Mutations in a minibinder against a type-4 uracil-DNA glycosylase

The target was the type-4 uracil-DNA glycosylase from Blastocatellia.

Target sequence: MRDIGVGNLPSPSTSSSSDRTIQSTTTSPISKAPSGPPNKSEPPRPSANQNALFSAISDAAGQADISLEAIRTDIGDCTRCKLSECRTNIVFGEGNPNAELMFVGEGPGADEDRTGRPFVGRAGQLLDRMIEAMKLKREDVYIANVVKCRPPGNRTPERDETATCEPFLFRQIALIKPSVIVTLGLPAFQCLLKTNESMSRSRGVWREWNGIKVMPTFHPAYLLRSPDKKRETWEDLMKVMEALNISV

Starting binder sequence: MSLKEQIRETTRQIWELWFEEFLAQERIRERGYVSEEDRRKQEELTRMIEELRKKRRRLKLELKMQ

Predicted starting complex, target first:
């Protein structure tokens, strides 16, 4: 059985999202999803299908993933892109499979590659302290990267590498159905939103991906090199806390 | 300024002080020791945050009673 890269075993979807914007909570063998609703008044099919794509992936045809473990099994001992050649461990992601808040970074560094866990080096430790400052625990959120294999020398992943790996990230998001995604660094944001926007234009501004609010901010590794940017990142995270109704 | 505006402003002030608390703790962690200046600053920030939280609770009560 392949290593799933989380401290806690991912559960089968026990997501009890009562908001049906993304996932129906009831289905029958014949037709179980009441879901129906976004809940129930489904979006207009023709022009809104891209915005409803997330729901359709989750509900349609029974091809939706049943658990994070199933996604990890499908990844396997992956050789789909050239990053597999130099990695030690696949870094799948970890955390609460029902998280309201998900952090998405670029890819594994040396410590992550060694351990198979995301965000455990110096940048990851800063992220942990930022999560605790938000009145959350690391195990309450979900943490993942666009690519799951360490690039040689910690280089930025190439476009063909992200294009090959990102479908697994999208499947993780579709299963977890977070209310908020925080993208850490420009590559994660550009990958998720399919945009060429700069960090100066995107940082701290709410975006939306398939009905999920997205807050782009600086990567913690950048903050270690540029501590003066911590204030801007903090402002971004305060907006996230507000959206999650977390009081200070 | 209305009660709602006062609550919002007080909340912004709490956020700013809490961020200063976080930065102070990060500097201590990086240095590896706690100075007397650090202790005084921490105590001051703690007191200011607590006073603002008390103010916010009073304002929220006033708003509810309207």
């Amino acid at each position: 059985m392949r290593d799933i890269g989380v401290g806690n075993l991912p559960s089968p979807s026990t997501s009890s999202s009562s908001d049906r914007t993304i996932q129906s909570t009831t289905t029958s063998p014949i037709s179980k999803a009441p879901s129906g609703p976004p809940n129930k008044s489904e979006p207009p099919r023709p022009s809104a299908n891209q915005n409803a794509l997330f729901s359709a992936i989750s509900d349609a045809a029974g091809q939706a993933d049943i658990s994070l473990e199933a996604i990890r099994t499908d990844i396997g001992d992956c050789t789909r892109c050239k990053l597999s050649e130099c990695r030690t461990n696949i870094v799948f992601g970890e955390g609460n499979p029902n998280a309201e808040l998900m952090f998405v970074g670029e890819g594994p560094g040396a410590d992550e590659d060694r351990t198979g866990r995301p965000f455990v080096g110096r940048a990851g430790q800063l992220l942990d302290r930022m999560i605790e400052a938000m009145k959350l625990k690391r195990e309450d959120v979900y943490i993942a990267n666009v690519v799951k294999c360490r690039p040689p020398g910690n280089r930025t992943p190439e476009r063909d590498e992200t294009a090959t790996c990102e479908p697994f990230l999208f499947r993780q998001i579709a299963l977890i159905k977070p209310s908020v995604i925080v993208t850490l660094g420009l590559p994660a944001f550009q990958c998720l939103l399919k945009t060429n926007e700069s960090m100066s234009r995107s940082r701290g501004v709410w975006r939306e991906w398939n009905g999920i609010k997205v807050m782009p901010t600086f990567h913690p590794a950048y903050l270690l090199r540029s501590p003066d940017k911590k204030r801007e990142t903090w402002e971004d995270l305060m907006k996230v806390m507000e959206a999650l109704n977390i009081s200070v | 300024m209305s009660l709602k505006e006062q609550i919002r402003e007080t909340t912004r002030q709490i956020w700013e002080l809490w961020f200063e608390e976080f930065l102070a703790q990060e500097r201590i962690r990086e240095r590896g020791y706690v100075s007397e200046e650090d202790r005084r600053k921490q105590e001051e920030l703690t007191r200011m945050i607590e006073e603002l939280r008390k103010k916010r609770r009073r304002l929220k009560l006033e708003l509810k009673m309207q």

All structures and binding effects described here were computed rather than measured, and however reasonable they look, they remain predictions.

The binder mutation L23R came out far behind the starting design in the prediction. Leu23, on the binder's first helix, had rested against target Lys230, and the mutant could not be placed on the target with confidence. Leucine can pack along the hydrocarbon part of a lysine, whereas arginine probably brought an unwelcome positive charge to that spot. The starting sequence remained the working design.

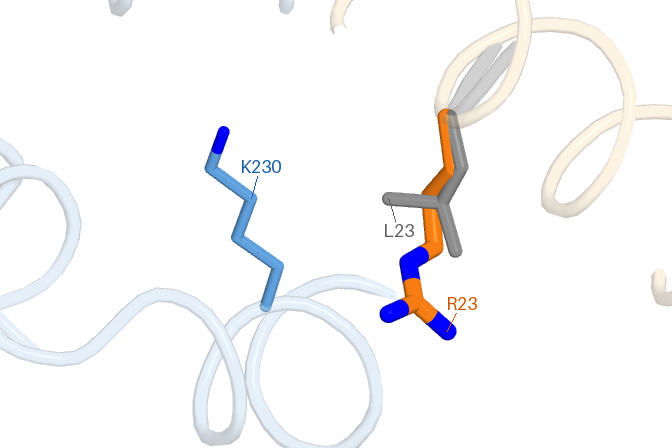
L23R laid onto the earlier pose beside target Lys230, with the old side chain in gray, the new one in orange and the target in blue. Here and below, any dashes link polar atoms that lie close in one sampled model; the text goes by what most predictions agree on, which may be fewer bonds.

F22M gave a large predicted loss. Binder Phe22, also on the first helix, had packed against target Arg129, and no reliable pose emerged with methionine. Since both side chains are nonpolar, the result suggested that the size or flat shape of the ring mattered in addition to its hydrophobicity.

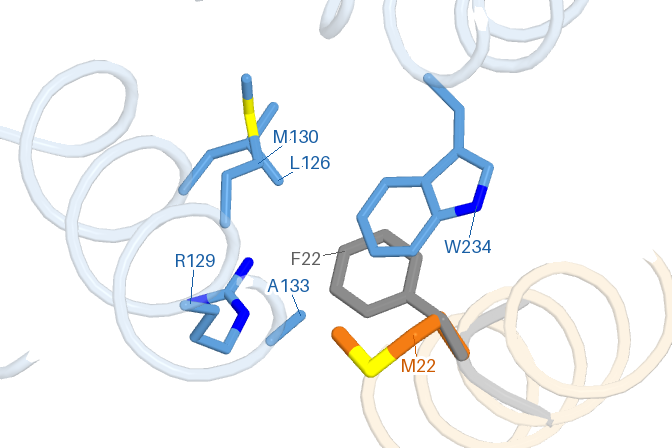
F22M laid onto the earlier pose among target Leu126, Arg129, Met130, Ala133 and Trp234.

The first-helix double mutant W15V+E16A fell behind the working design in the prediction. Binder Trp15 had lain against target Met238 and Val248; in a shifted pose, Val15 kept those partners and also reached Met241. Binder Glu16 had formed a salt bridge with target Arg231, while Ala16 only grazed Met238. Either the missing charge pair or the reduced bulk at position 15 could have been responsible, and neither mutation was kept.

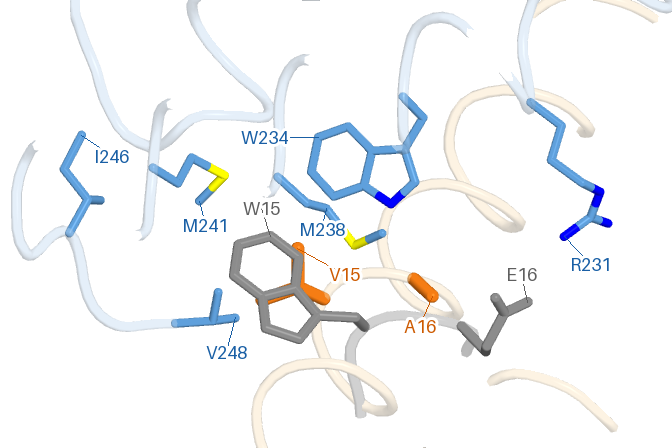
W15V+E16A with target Arg231, Trp234, Met238, Met241, Ile246 and Val248.

For F19L+E30K, the result was a predicted loss. On the binder's first helix, Phe19 had packed against target Lys230, Arg231 and Trp234, and Glu30 had paired with Lys230. The mutant's placement was uncertain. Leucine offered less packing surface, and lysine put a like charge where an opposite one had been, but the two effects could not be separated.

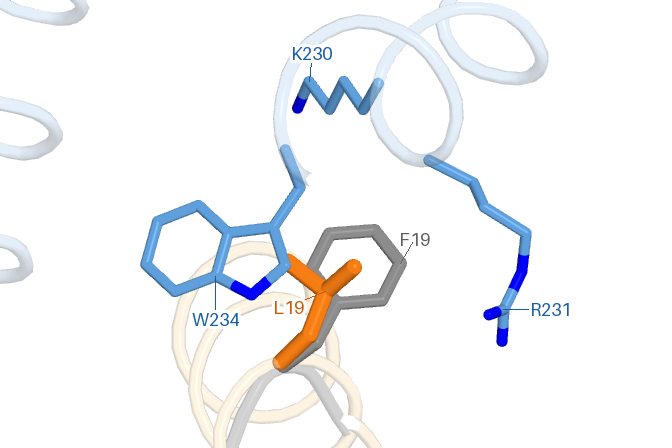
F19L superposed on the earlier pose, with target Lys230, Arg231 and Trp234.

E26K came out far behind in the prediction. Binder Glu26, on the first helix, had both lain against target Arg129 and formed a salt bridge with it. With lysine there, no dependable binding pose was predicted. The charge reversal presumably turned attraction to this basic part of the target into repulsion.

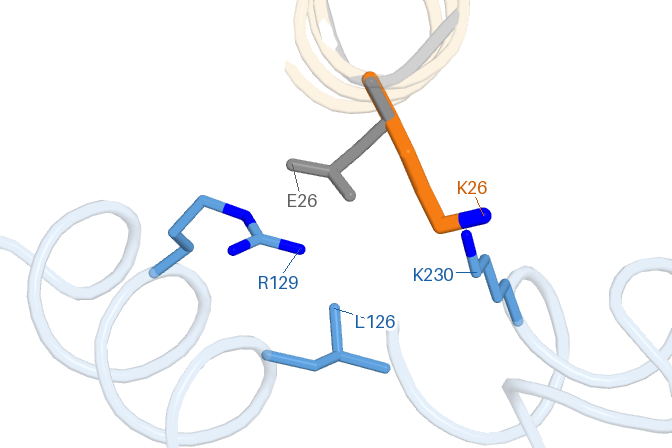
E26K laid onto the earlier pose near target Leu126, Arg129 and Lys230.

R53W, on the binder's second helix, produced a predicted loss. Arg53 had donated a hydrogen bond to the backbone of Val248, the last residue of the target chain. The mutant adopted a different pose, in which Trp53 leaned on target Lys135. A long, flexible hydrogen-bond donor may have suited the chain end better than a rigid ring, although the change of pose made a purely local explanation uncertain.

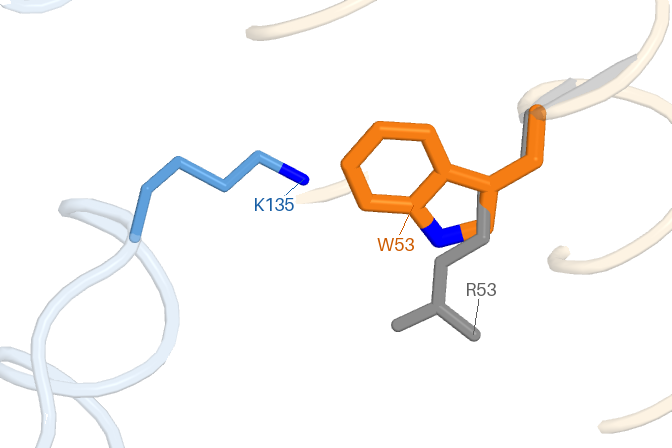
R53W beside target Lys135, with the old binder laid onto the new pose.

A large predicted loss followed from E26R+E30M. Binder Glu26 and Glu30 had formed salt bridges with target Arg129 and Lys230, respectively, and the mutant had no trustworthy pose. Removing both acids and adding a positive charge probably left this stretch of helix poorly matched to the basic surface opposite. That reading agreed with E26K, though the share due to Met30 was unknown.

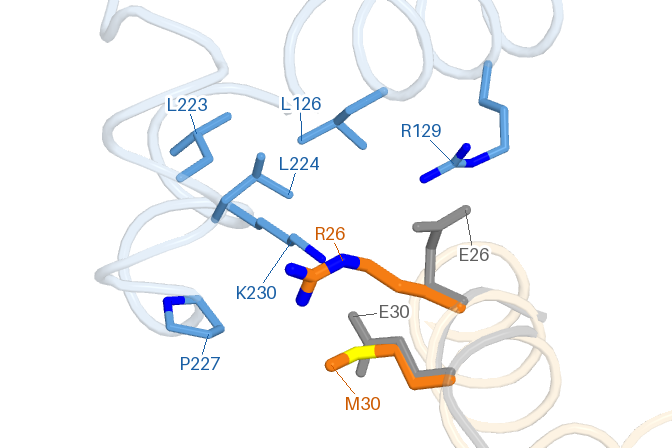
E26R+E30M laid onto the earlier pose, with target residues including Arg129, Pro227 and Lys230.

F22H+E26R finished far behind the working design in the prediction. Binder Phe22 and Glu26 had both contacted target Arg129, and the mutant could not be positioned reliably. Histidine kept a ring but made it smaller and more polar, while arginine reversed the charge at position 26. Each position had already proved sensitive on its own, so either mutation might have been enough.

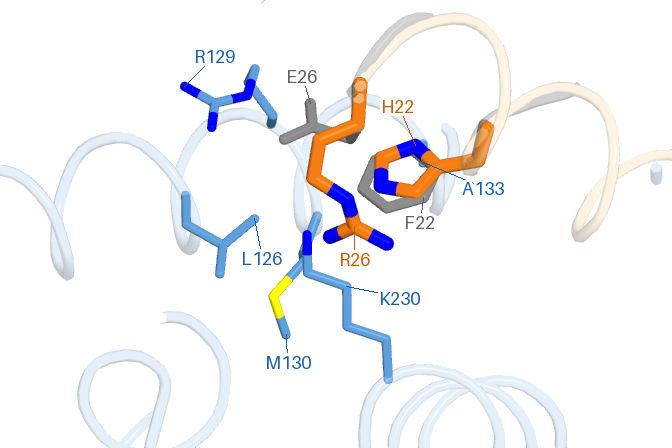
F22H+E26R superposed on the earlier pose, with target Leu126, Arg129, Met130, Ala133 and Lys230.

With F22Q, the predicted loss was large. Glutamine replaced the binder ring that had lain against target Arg129, and the modelled complex was too uncertain to assign new contacts. Taken with the methionine and histidine mutants, this suggested that the site preferred a broad, nonpolar aromatic face to a flexible or polar side chain.

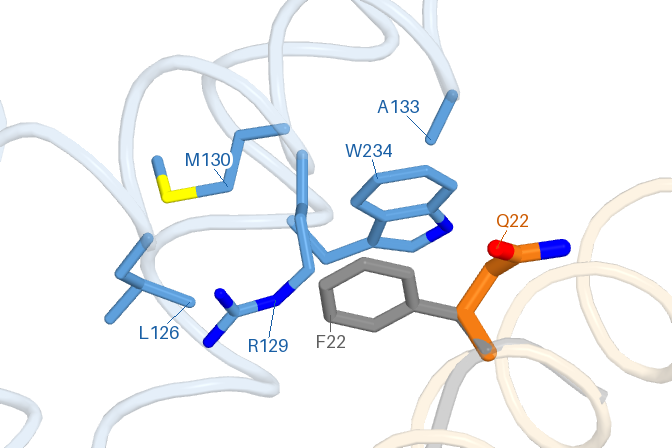
F22Q laid onto the earlier pose among target Leu126, Arg129, Met130, Ala133 and Trp234.

W15R+K41R came out far ahead in the prediction and became the working design. Where binder Trp15 had packed against target Met238 and Val248, Arg15 lay along Met238 and Met241, made a backbone hydrogen bond with Trp234, and bonded to the backbone of Ile246. Elsewhere, binder Thr11, Glu16 and Trp18 gained packing against target Ser247, Met238 and Ile246, respectively, while binder Ile14 parted from target Val248 and binder Leu23 from target Lys230.

Arginine may have suited this site because its hydrocarbon stem could cover the methionines while its polar tip reached the loop backbone. Position 41, on the binder's second helix, made no persistent target contact with either side chain. The contacts therefore pointed toward W15R, but neither mutation was tested alone, and both were carried forward.

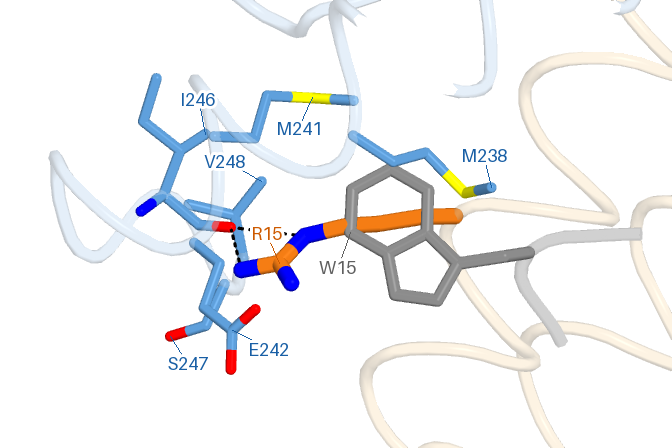
W15R with target Met238, Met241, Glu242, Ile246, Ser247 and Val248.

Added to this new working design, E16D+E26Q gave a large predicted loss. Binder Glu16 had paired with target Arg231 and packed against Met238, while binder Glu26 had rested on target Arg129 and formed salt bridges with it and Lys230. No convincing pose was found for the mutant. Aspartate shortened one side chain and glutamine neutralized the other, so lost reach, lost charge or both may have contributed.

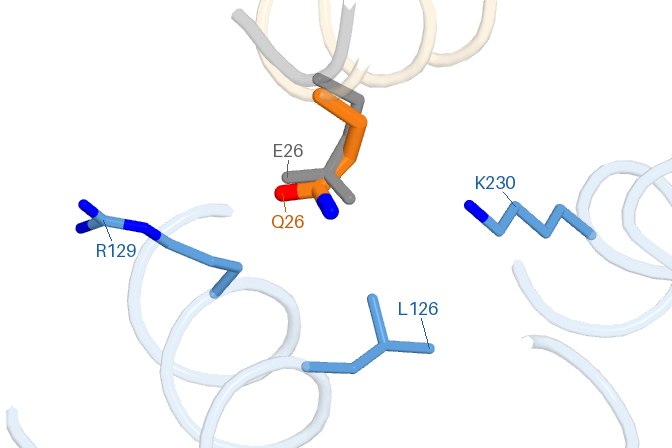
E26Q near target Leu126, Arg129 and Lys230.

R8L+E21R, both on the first helix, landed far behind in the prediction. Binder Arg8 had only brushed target Glu242, whereas binder Glu21 had formed a salt bridge with target Lys135; neither replacement held a lasting contact. The pose shifted, separating binder Thr11 from target Ser247 and costing binder Arg15 its hydrogen bond to target Trp234 and its packing on Met241. New contacts, including a salt bridge from binder Glu30 to target Lys230, did not compensate. Charge reversal near Lys135 was a plausible but unisolated cause.

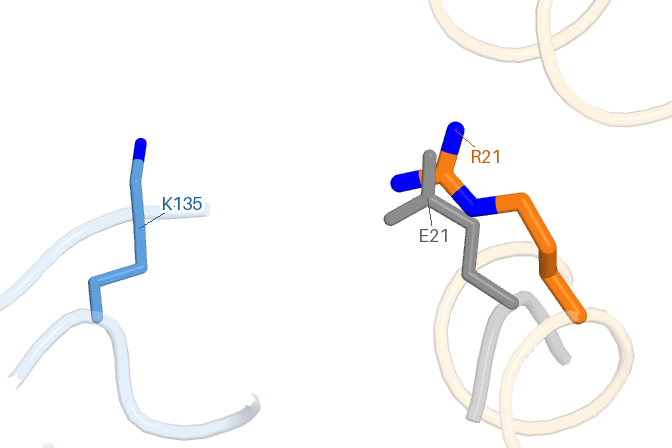
E21R beside target Lys135.

R12K resulted in a large predicted loss. Binder Arg12, on the first helix, had made only glancing contact with target Met238, and Lys12 had no stable partner. Elsewhere, binder Thr11, Arg15 and Glu16 lost their respective contacts with target Ser247, Met241 and Arg231, while binder Ile14 and Arg15 settled against target Val248 and binder Glu30 paired with target Lys230. The contacts at position 12 itself did not explain so large an effect from a mutation that preserved charge.

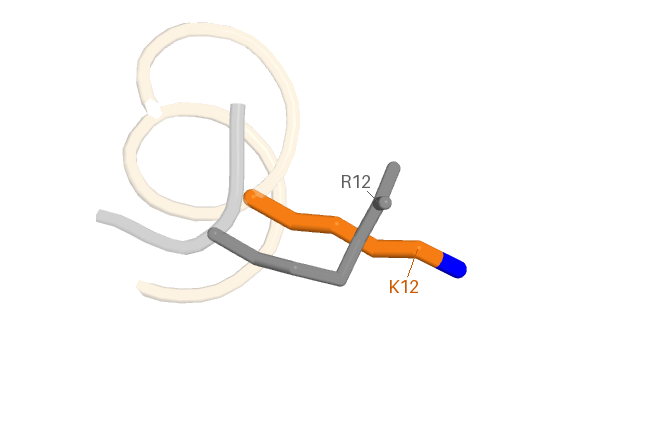
R12K on the binder, with no target residue near enough to be drawn.

The prediction put R15V+F19Y far behind the working design. In a shifted pose, binder Val15 packed against target Trp234, Glu235 and Met238 but lacked the hydrogen bonds of Arg15. Binder Tyr19 retained the contacts of Phe19 with target Lys230 and Trp234, but not Arg231. Among other changes, binder Trp18 traded target Lys135 for Ala133, and binder Thr11 left target Ser247. The result was consistent with a role for the hydrogen bonds of Arg15, though the added hydroxyl at position 19 may also have cost something.

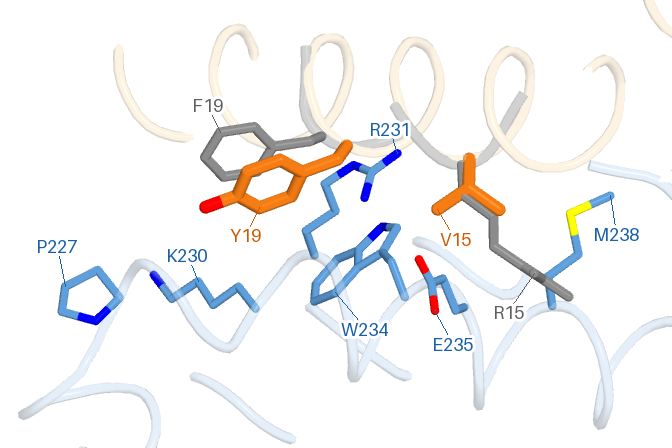
R15V+F19Y with the old binder laid onto the new pose, showing target Pro227, Lys230, Arg231, Trp234, Glu235 and Met238.

F19G gave a predicted gain and was taken into the working design. Binder Phe19 had packed against target Lys230, Arg231 and Trp234, whereas Gly19 scarcely reached Trp234. Binder Leu23 now lay against target Lys230 and Arg231, and binder Glu26 moved its packing from target Arg129 to Lys230. The salt bridges from binder Glu16 to target Arg231 and from binder Glu21 to target Lys135 disappeared.

Glycine usually destabilizes a helix and has no side chain to pack, so its own contacts did not account for the gain. Removing the ring may have let neighboring binder residues sit more favorably against the target. The leucine and tyrosine mutants had both retained bulk here, but each carried a second mutation and so offered only weak support for that idea.

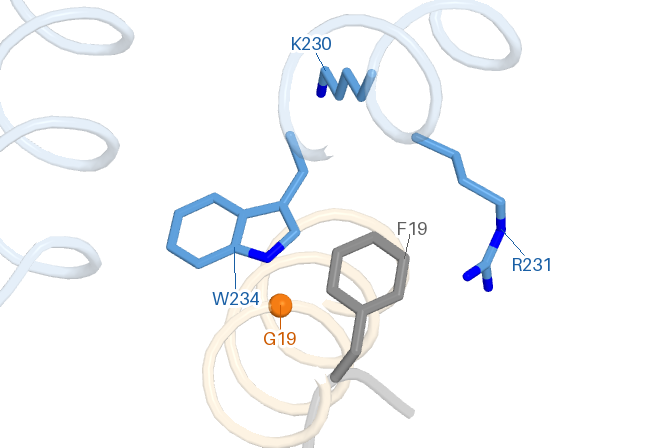
F19G with target Lys230, Arg231 and Trp234.

E20R+F22Q came out far behind the updated working design in the prediction. On the binder's first helix, Glu20 had formed a salt bridge with target Arg231, and Phe22 had by now nestled among target Leu126, Arg129, Met130 and Ala133. The mutant yielded no credible pose. F22Q alone had been damaging in the starting design, and placing an arginine opposite target Arg231 may have added repulsion.

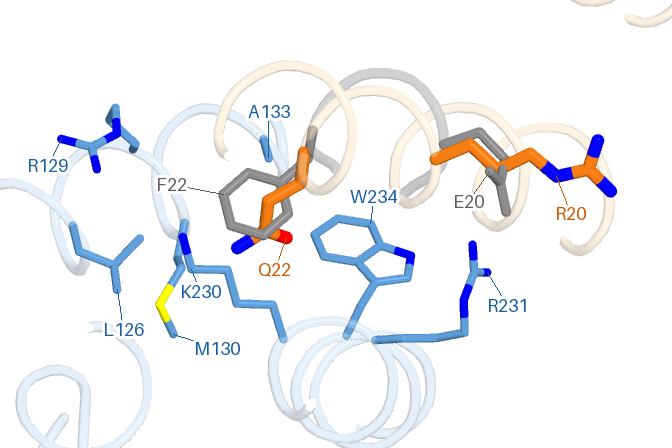
E20R+F22Q laid onto the earlier pose, with target residues including Leu126, Arg129, Met130, Ala133 and Arg231.

L23D led to a large predicted loss. Binder Leu23 had packed against target Lys230 and Arg231, and the mutant's position on the target was unresolved. An acid might have seemed a good partner for these basic residues, yet aspartate fared poorly, as arginine had earlier. The position apparently called for nonpolar packing against their side-chain stems rather than a charge of either sign.

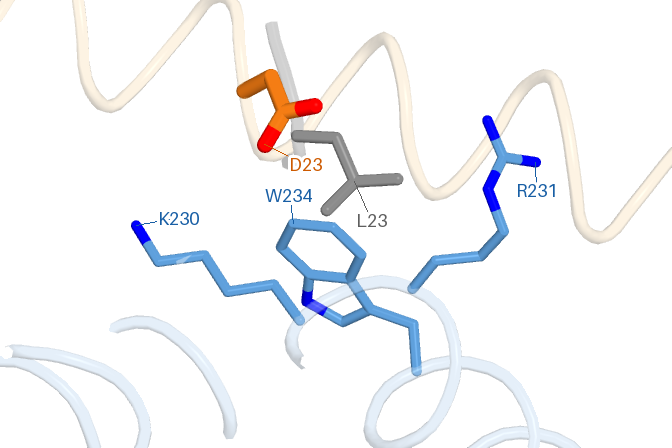
L23D with target Lys230, Arg231 and Trp234.

E21D+E50Q came out about level with the working design in the prediction and was not adopted. Binder Glu21 had only skimmed target Lys135, and Asp21 had no consistent contact. Position 50, on the binder's second helix, lacked a regular target partner as either glutamate or glutamine. Mild changes away from the main contacts thus appeared to be tolerated.

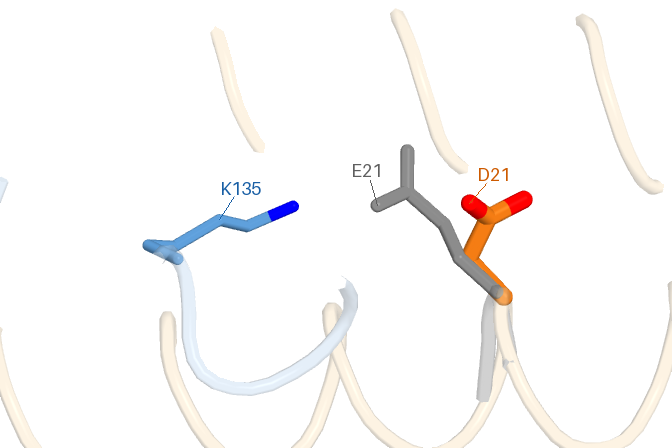
E21D beside target Lys135.

The best design overall was W15R+F19G+K41R, which came out far ahead of the starting design in the prediction and had a confidently modelled interface.

Final binder sequence: MSLKEQIRETTRQIRELWGEEFLAQERIRERGYVSEEDRRRQEELTRMIEELRKKRRRLKLELKMQ

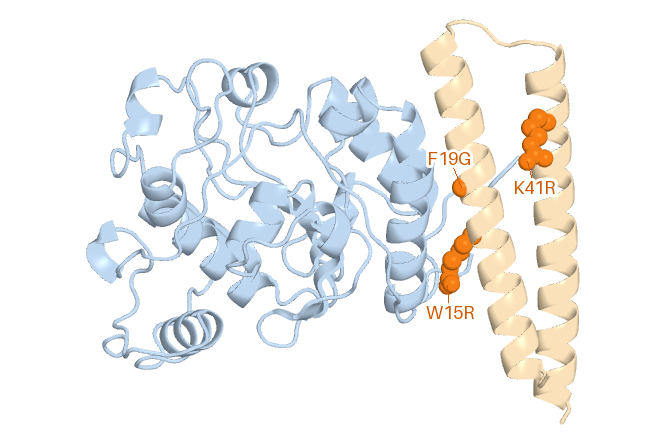
The whole final complex, with the target in pale blue, the binder in pale orange and the side chains that differ from the start as orange spheres.

Overall, the predictions favored a binder whose first helix combined nonpolar packing with acids facing the target's basic residues. Phenylalanine was preferred at binder position 22, against target Leu126, Arg129, Met130 and Ala133, and leucine at position 23, against target Lys230 and Arg231. Binder Glu20 paired with target Arg231, binder Glu26 with target Arg129 and Lys230, and binder Glu30 with target Lys230; of these acids, only Glu26 was tested alone. At binder position 19, glycine was favored over phenylalanine, at least with Arg15 present.

Toward the end of the target chain, the favored design used arginines to reach the backbone. Binder Arg15 lay across target Met238 and Met241 and bonded to Ile246, while Arg53 and Arg56 on the second helix bonded to target Val248, with Arg56 also reaching Ser247. Binder Trp18 packed against target Lys135, Trp234, Met241 and Val248, although neither it nor Arg56 was varied. The predictions argued against positive charge at binder position 26, either charge at 23, flexible or polar replacements for Phe22, and tryptophan at 53. They also favored keeping Arg12, despite its marginal contact with the target.